User: A lone cysteine sits in a loop at the binding site of my target, a DJ-1/PfpI domain-containing protein from the CS clade.

The target is: MQAQRDGGRLSAAICATPAVFLQAKGLLDGKKATAHPAFADKLVDQSAVAQRVVVDGRLTTSRGPGTAFEFALELVKQLYSEDKAREVAGPMVLPDGFKV

The starting minibinder is: RYHSAAFLRRLDDGSFVAGAAARRDDGTRVAVWFRSSPRRPSFVAIGSDGREYRVDPDTLRPTEPAPDRYVVIPAQFPDFFNQ

Backbone model:
């Protein structure tokens, strides 16, 4: 696969998928990741598993339903722009200090 | 100006769909969303035009014309309620 020639292809996974799909199939390629607490111990690199959203290169991972909004907004930032992510987040009435 | 929503919905089979989306009054849209599959990975790409594209599971590329920028989101969540 010519990943550098695919332009802006990004990869993302949340909940069980970083562990039961990406790590299990050897697709993490050494990147830092997180996963749902029930599966996070299956990740080889444990250095980032406590983070709610982990970005390493073109890969973004997150933990579960409680982090899904953060995950989606991070992907809006990557797919569109930081300004677009803030525009999407504004009407969502997020808690103070919520990182976008 | 945008009209935005964030959503997280559990379906009756224990899977869920989640994402964030916004649409301006002029029809411009921004969206990222995904859905789980308790049995096997779901292979979906979201393009920079806010639309969903089907992805070849072997190449991880869209099987239909898509924007140059997109995110591939394989999703496989266990059924937390019927494990």
């Amino acid at each position: 696969m010519q990943a550098q020639r695919d332009g802006g292809r990004l990869s993302a996974a949340i909940c069980a998928t970083p562990a039961v799909f990406l790590q299990a199939k050897g697709l993490l390629d050494g990147k830092k990741a997180t996963a749902h607490p029930a599966f996070a111990d299956k990740l080889v690199d444990q250095s980032a598993v406590a983070q709610r959203v982990v970005v390493d290169g073109r890969l973004t991972t997150s933990r579960g339903p409680g982090t899904a909004f953060e995950f989606a907004l991070e992907l809006v930032k990557q797919l569109y722009s930081e300004d677009k992510a803030r525009e999407v987040a504004g009407p969502m009435v997020l808690p103070d200090g919520f990182k976008v | 100006r945008y009209h935005s929503a964030a959503f997280l919905r559990r379906l009756d089979d224990g899977s869920f769909v989640a994402g964030a989306a916004a649409r301006r009054d002029d029809g411009t849209r921004v969206a990222v969303w995904f859905r789980s599959s308790p049995r096997r990975p779901s292979f979906v790409a979201i393009g920079s035009d806010g639309r969903e594209y089907r992805v070849d599971p072997d190449t991880l590329r869209p099987t239909e014309p898509a924007p140059d920028r997109y995110v591939v989101i394989p999703a496989q969540f266990p059924d937390f309620f019927n494990q």

How do they meet?

Reply: Binder Phe77 and Phe80 rest against that cysteine, Cys15. The binder's sixth strand pairs with the backbone of target Leu10 and Ala12, while other strands cover hydrophobic helix residues. All structures and binding outcomes here are computed predictions, not measurements.

User: Each step mutates the best binder so far, the reference. What do Y2L and A6M do?

Reply: Computed binding goes up sharply, making this the reference. In the first strand, Met6 keeps alanine's contacts with target Phe69 and Met92 and also reaches Leu73 and Val88. Leu2 stays against target Glu87 but loses the hydrogen bond to Lys84. Better hydrophobic filling is plausible, though neither mutation is tested alone.

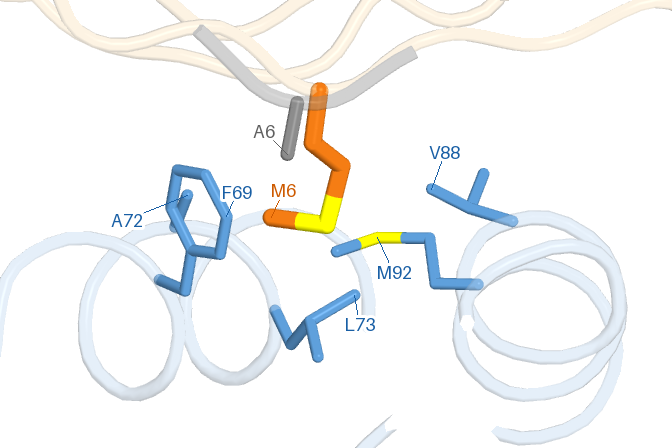
A6M near target Phe69, Leu73, Val88 and Met92, with the old side chain gray, the new one orange and target residues blue. These views use one predicted model apiece and draw its polar contacts as dashes; the text counts only contacts that most of the models share.

User: What about V72K?

Reply: It is predicted to weaken binding greatly. Binder Val72 makes the backbone hydrogen bonds to target Leu10 and Ala12, and the variant cannot be placed reliably. Valine's branched shape may favor that strand pairing.

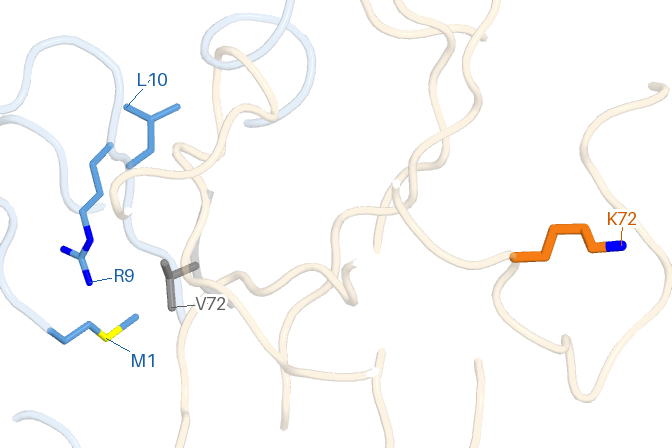
V72K overlaid on the reference pose, near target Met1, Arg9 and Leu10.

User: And F34L, in the third strand?

Reply: The modelled interface deteriorates badly. Binder Phe34 nestles among target Ile14, Ala68, Phe71 and Ala72. Leucine yields no dependable complex, perhaps because it is too small for this hydrophobic patch.

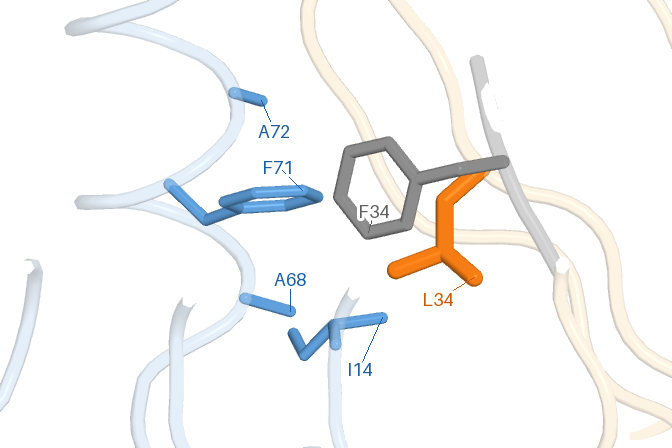
F34L amid target Ile14, Ala68, Phe71 and Ala72.

User: How do S4E, R29L and V30I fare together?

Reply: The predicted effect is strongly negative. Binder Val30 sits against target Val76, Tyr80 and Lys84, whereas binder Ser4 and Arg29 only graze the surface. Crowding at position 30 is possible, but the variant's placement is uncertain and no single mutation can be blamed.

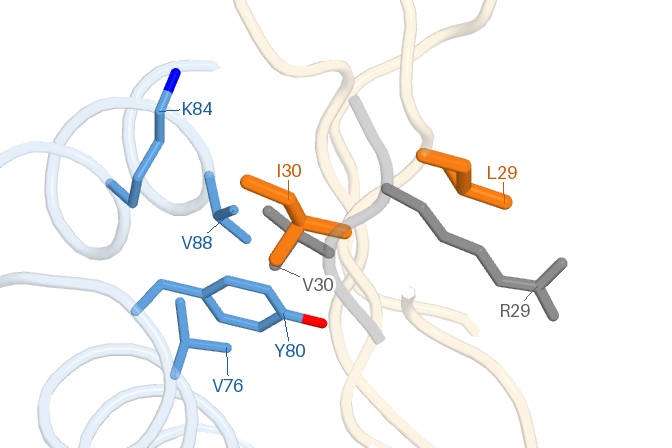
V30I and R29L near target Val76, Tyr80, Lys84 and Val88.

User: What happens with V72L?

Reply: Computed binding drops steeply, and the model no longer settles on a bound arrangement. Since leucine is uncharged, lysine's charge cannot explain both results. Both lack valine's branch at the beta carbon, which may support the strand beside target Leu10 and Ala12.

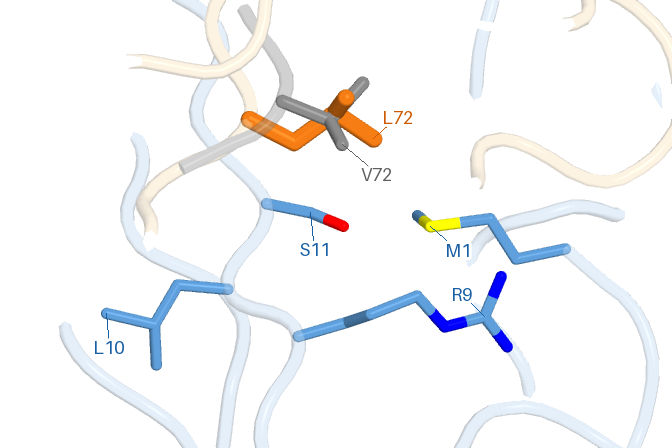
V72L beside target Met1, Arg9, Leu10 and Ser11.

User: And F16L, R24H and V32A?

Reply: They are predicted to weaken binding severely, leaving no trustworthy geometry. In the reference, binder Phe16 covers target Ile14, Cys15, Gly64 and Pro65, binder Arg24 forms a salt bridge with target Glu87, and binder Val32 meets target Leu75 and Val76. Any of the smaller replacements could cost an interaction.

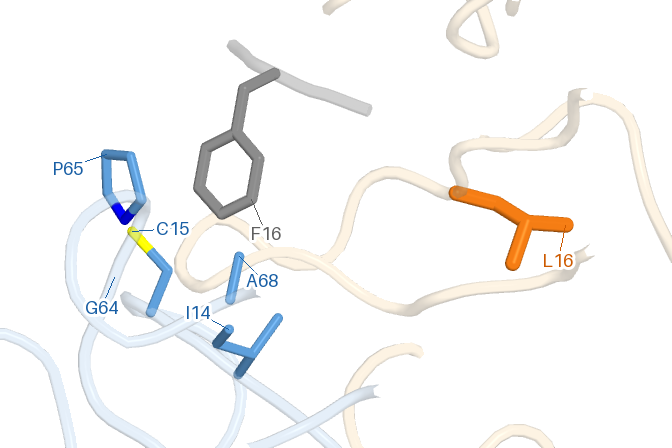
F16L overlaid on the reference pose, near target Ile14, Cys15, Gly64 and Pro65.

User: What about F7L, R24E and R69L?

Reply: Computed binding goes far down, with no reliable structure to inspect. Glu24 would put a negative charge near target Glu87, arginine's former partner. Leucine cannot reproduce binder Arg69's hydrogen bond to the backbone of target Gln78, while binder Phe7 only brushes target Phe69. Their separate effects are unknown.

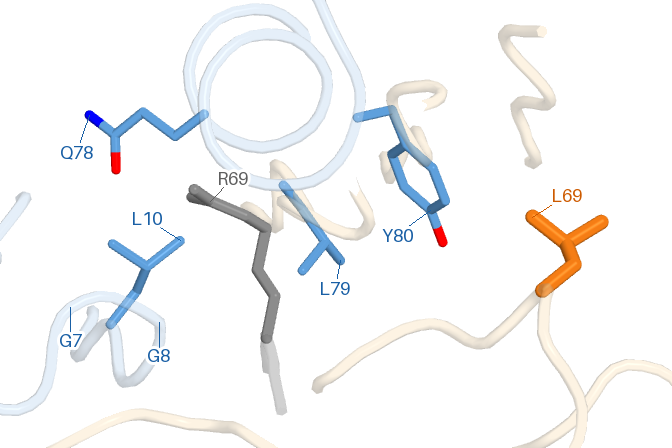
R69L overlaid on the reference pose, near target Gly8, Gln78 and Leu79.

User: What does P74I do, in the sixth strand?

Reply: The modelled interface improves, and this becomes the reference. Proline touches target Ala13 and Thr17 but has no backbone NH to donate. Ile74 forms backbone hydrogen bonds with target Ala12, Ile14 and Thr17, and leans on Thr17 and Phe21. Extended strand pairing probably explains the gain.

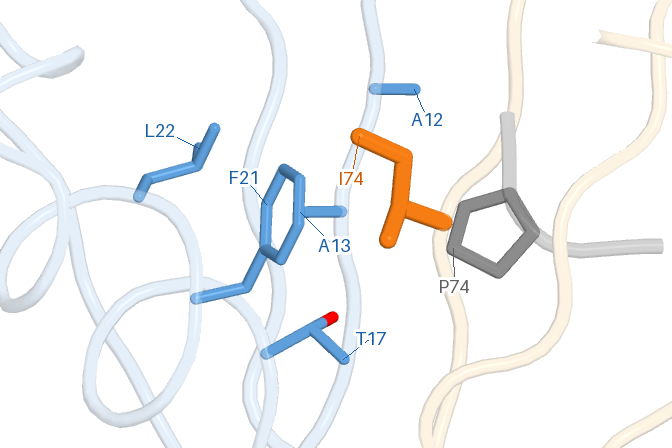
P74I beside target Ala12, Ala13, Thr17 and Phe21.

User: And F43W, G47W and R69W?

Reply: The predicted effect is heavily negative, and the binder's position becomes uncertain. In the reference, Phe43 touches target Phe21, Gly47's backbone bonds to target Tyr80, and Arg69 bonds to target Gln78. Three bulky tryptophans may be more than these sites accommodate.

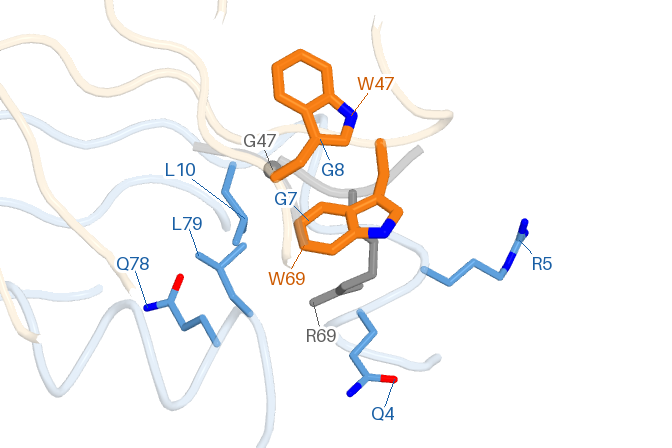
R69W and G47W near target Gly8, Leu10, Gln78 and Leu79.

User: How does I73F fare?

Reply: Computed binding falls markedly. Phe73 retains isoleucine's contacts with target Phe71 and Leu75 and adds Ala12, but binder Pro41, Leu60 and Val71 lose contacts while others gain some. The ring may shift the fit, although the contacts do not clearly explain so large a loss.

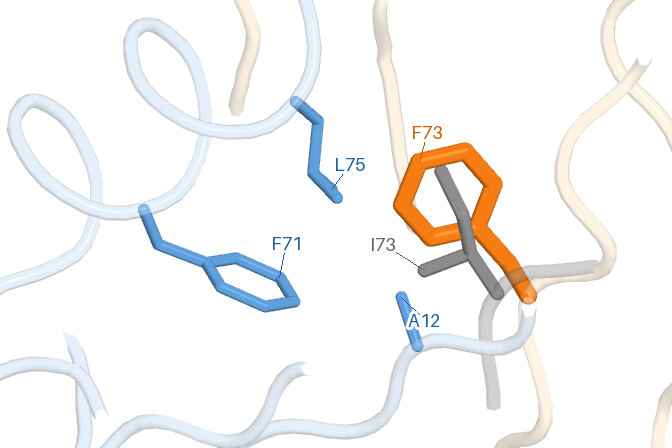
I73F against target Ala12, Phe71 and Leu75.

User: What about L2Y, A22L and F80M?

Reply: This step is predicted to strengthen binding, and all three mutations enter the reference. The restored Tyr2 lies on target Pro91 instead of Glu87. In the second strand, Leu22 reaches target Glu87 and Val88, where alanine only skims Val88. Met80 keeps target Ala38 and Phe39 but gives up His36. Leucine's extra reach may help, but its share is not isolated.

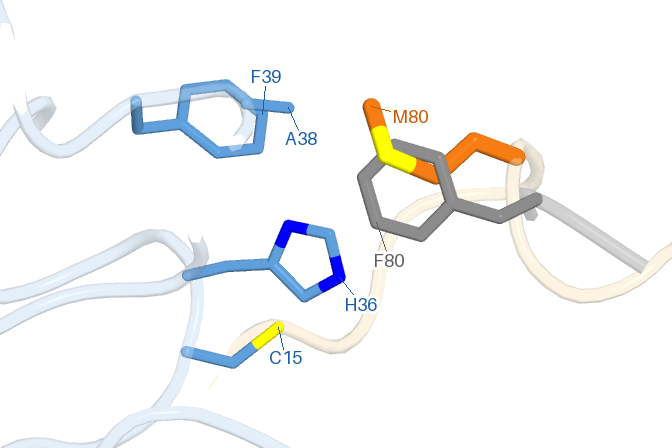
F80M near target Cys15, His36, Ala38 and Phe39.

User: And Q76D with F77D?

Reply: The modelled interface deteriorates. Position 76 trades backbone pairing with target Ala16 for contact with Thr17. Binder Phe77 covers target Ile14, Cys15, Gly64 and Pro65, whereas Asp77 finds no lasting partner. This largely nonpolar patch probably suits carboxylates poorly.

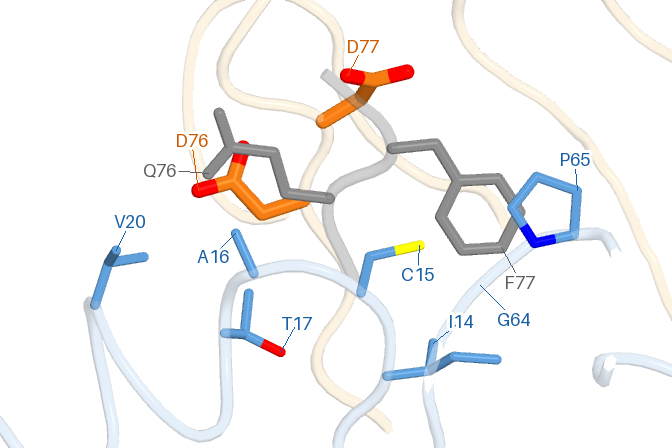
Q76D and F77D near target Ile14, Cys15, Ala16, Thr17 and Pro65.

User: What does R69T do alone?

Reply: Computed binding is essentially unchanged, so the reference stays. Threonine gives up arginine's contact with target Met1 and hydrogen bond to Gln78. Neighboring binder Tyr70 gains backbone bonds to target Gly8 and Leu10, which may compensate.

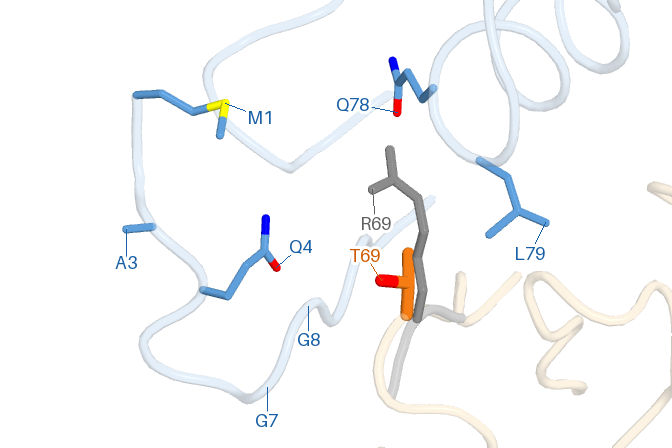
R69T near target Met1, Gly8, Gln78 and Leu79.

User: How about R29K and A75D?

Reply: They are predicted to weaken binding substantially. Position 29 grazes target Tyr80 either way, and position 75 goes from skimming target Ile14 and Thr17 to skimming only Thr17. Those contacts explain little, though binder Ile73 also loses target Phe71, so the aspartate might disturb the sixth strand.

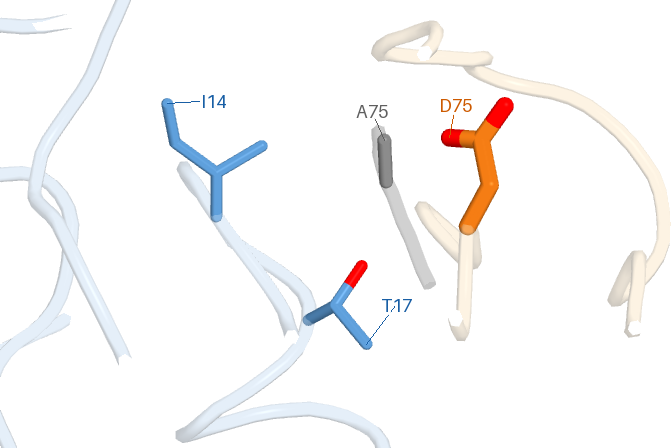
A75D beside target Ile14 and Thr17.

User: And I46L, R61N and V72I?

Reply: The predicted effect is negative. Leu46 still touches target Leu79, Ile72 preserves the backbone pairing, and Asn61 replaces a like-charge encounter with target Arg9 by a hydrogen bond. These contacts do not account for the decline. The retained pairing does fit a preference for beta branching at binder position 72.

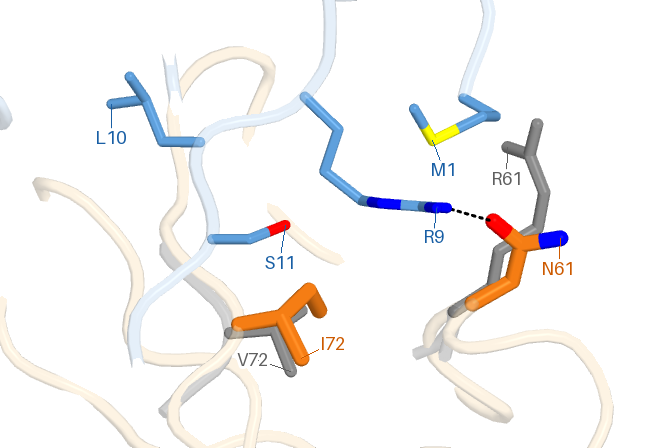
V72I and R61N near target Met1, Arg9, Leu10 and Ser11.

User: What happens with Y70F, P78Y and M80Q?

Reply: Computed binding goes down. Phe70 stays against target Arg9, but Tyr78 keeps only target Phe39, losing Ala16, and Gln80 lets go of target Ala38 and Phe39. Binder Phe81 also leaves target Cys15, His36 and Pro65, suggesting that the loop's hydrophobic grip loosens.

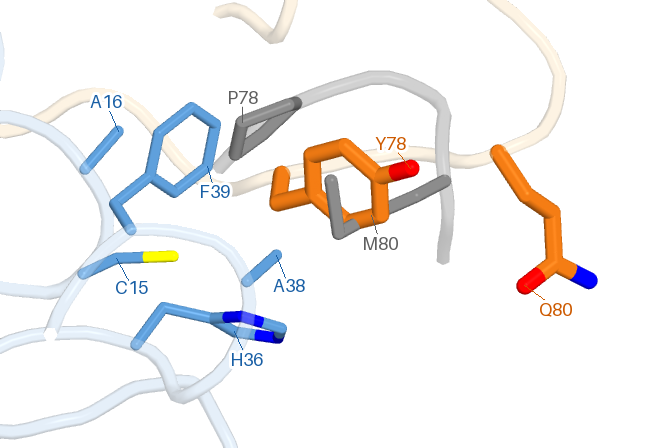
P78Y and M80Q near target Cys15, Ala16, His36, Ala38 and Phe39.

User: And L8A with R69D?

Reply: The predicted effect is about neutral, and the reference stands. In the first strand, position 8 switches from target Pro65 to Phe69. Asp69 loses target Met1 and Gln78 and only brushes Leu79, again suggesting that binder Arg69 is dispensable.

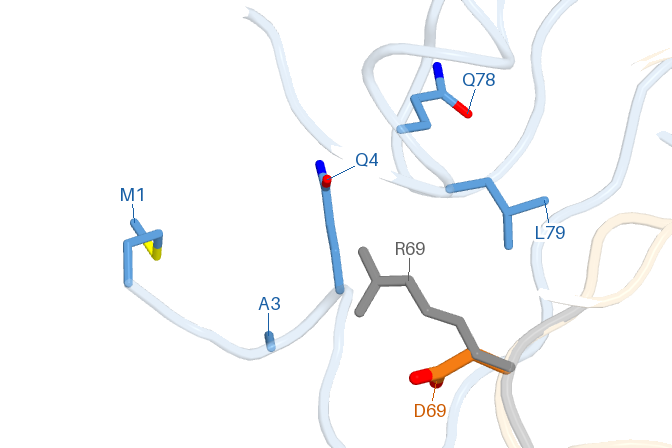
R69D near target Met1, Gln78 and Leu79.

User: Which design is best overall?

Reply: The one carrying A6M, A22L, P74I and F80M, with Tyr2 restored. Its predicted binding is far stronger than the start's, and its interface is modelled with confidence.

Its sequence is: RYHSAMFLRRLDDGSFVAGAALRRDDGTRVAVWFRSSPRRPSFVAIGSDGREYRVDPDTLRPTEPAPDRYVVIIAQFPDMFNQ

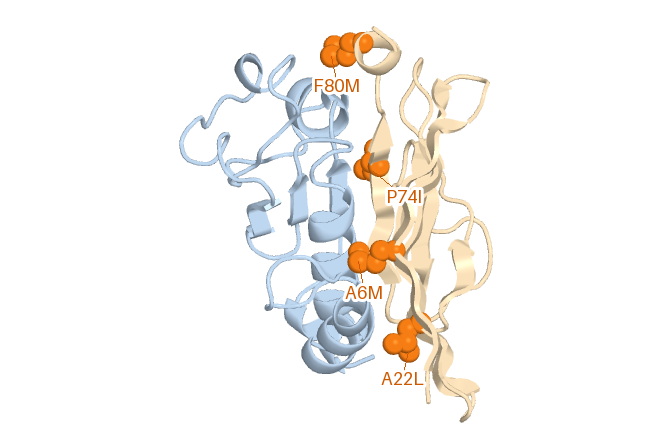
The final complex, with the target pale blue, the binder pale orange and side chains differing from the start as orange spheres.

User: What does this target want from a binder?

Reply: The predictions favor a strand paired along target Leu10 to Ala16, with beta-branched residues at binder positions 72 to 74: valine, isoleucine and isoleucine. They also favor aromatic binder Phe34 against target Ile14 and Phe71.

Less certainly, because those mutations come in groups, they favor longer hydrophobic side chains at binder positions 6 and 22, valines at 30 and 32, and arginine at 24 opposite target Glu87. The same goes for a nonpolar binder loop of Phe77, Pro78, Met80 and Phe81 around target Cys15 and Phe39.

Binder position 69 tolerates small polar residues. The models disfavor lysine or leucine at 72, phenylalanine at 73, proline at 74, leucine at 34 and, probably, aspartates at 75 to 77.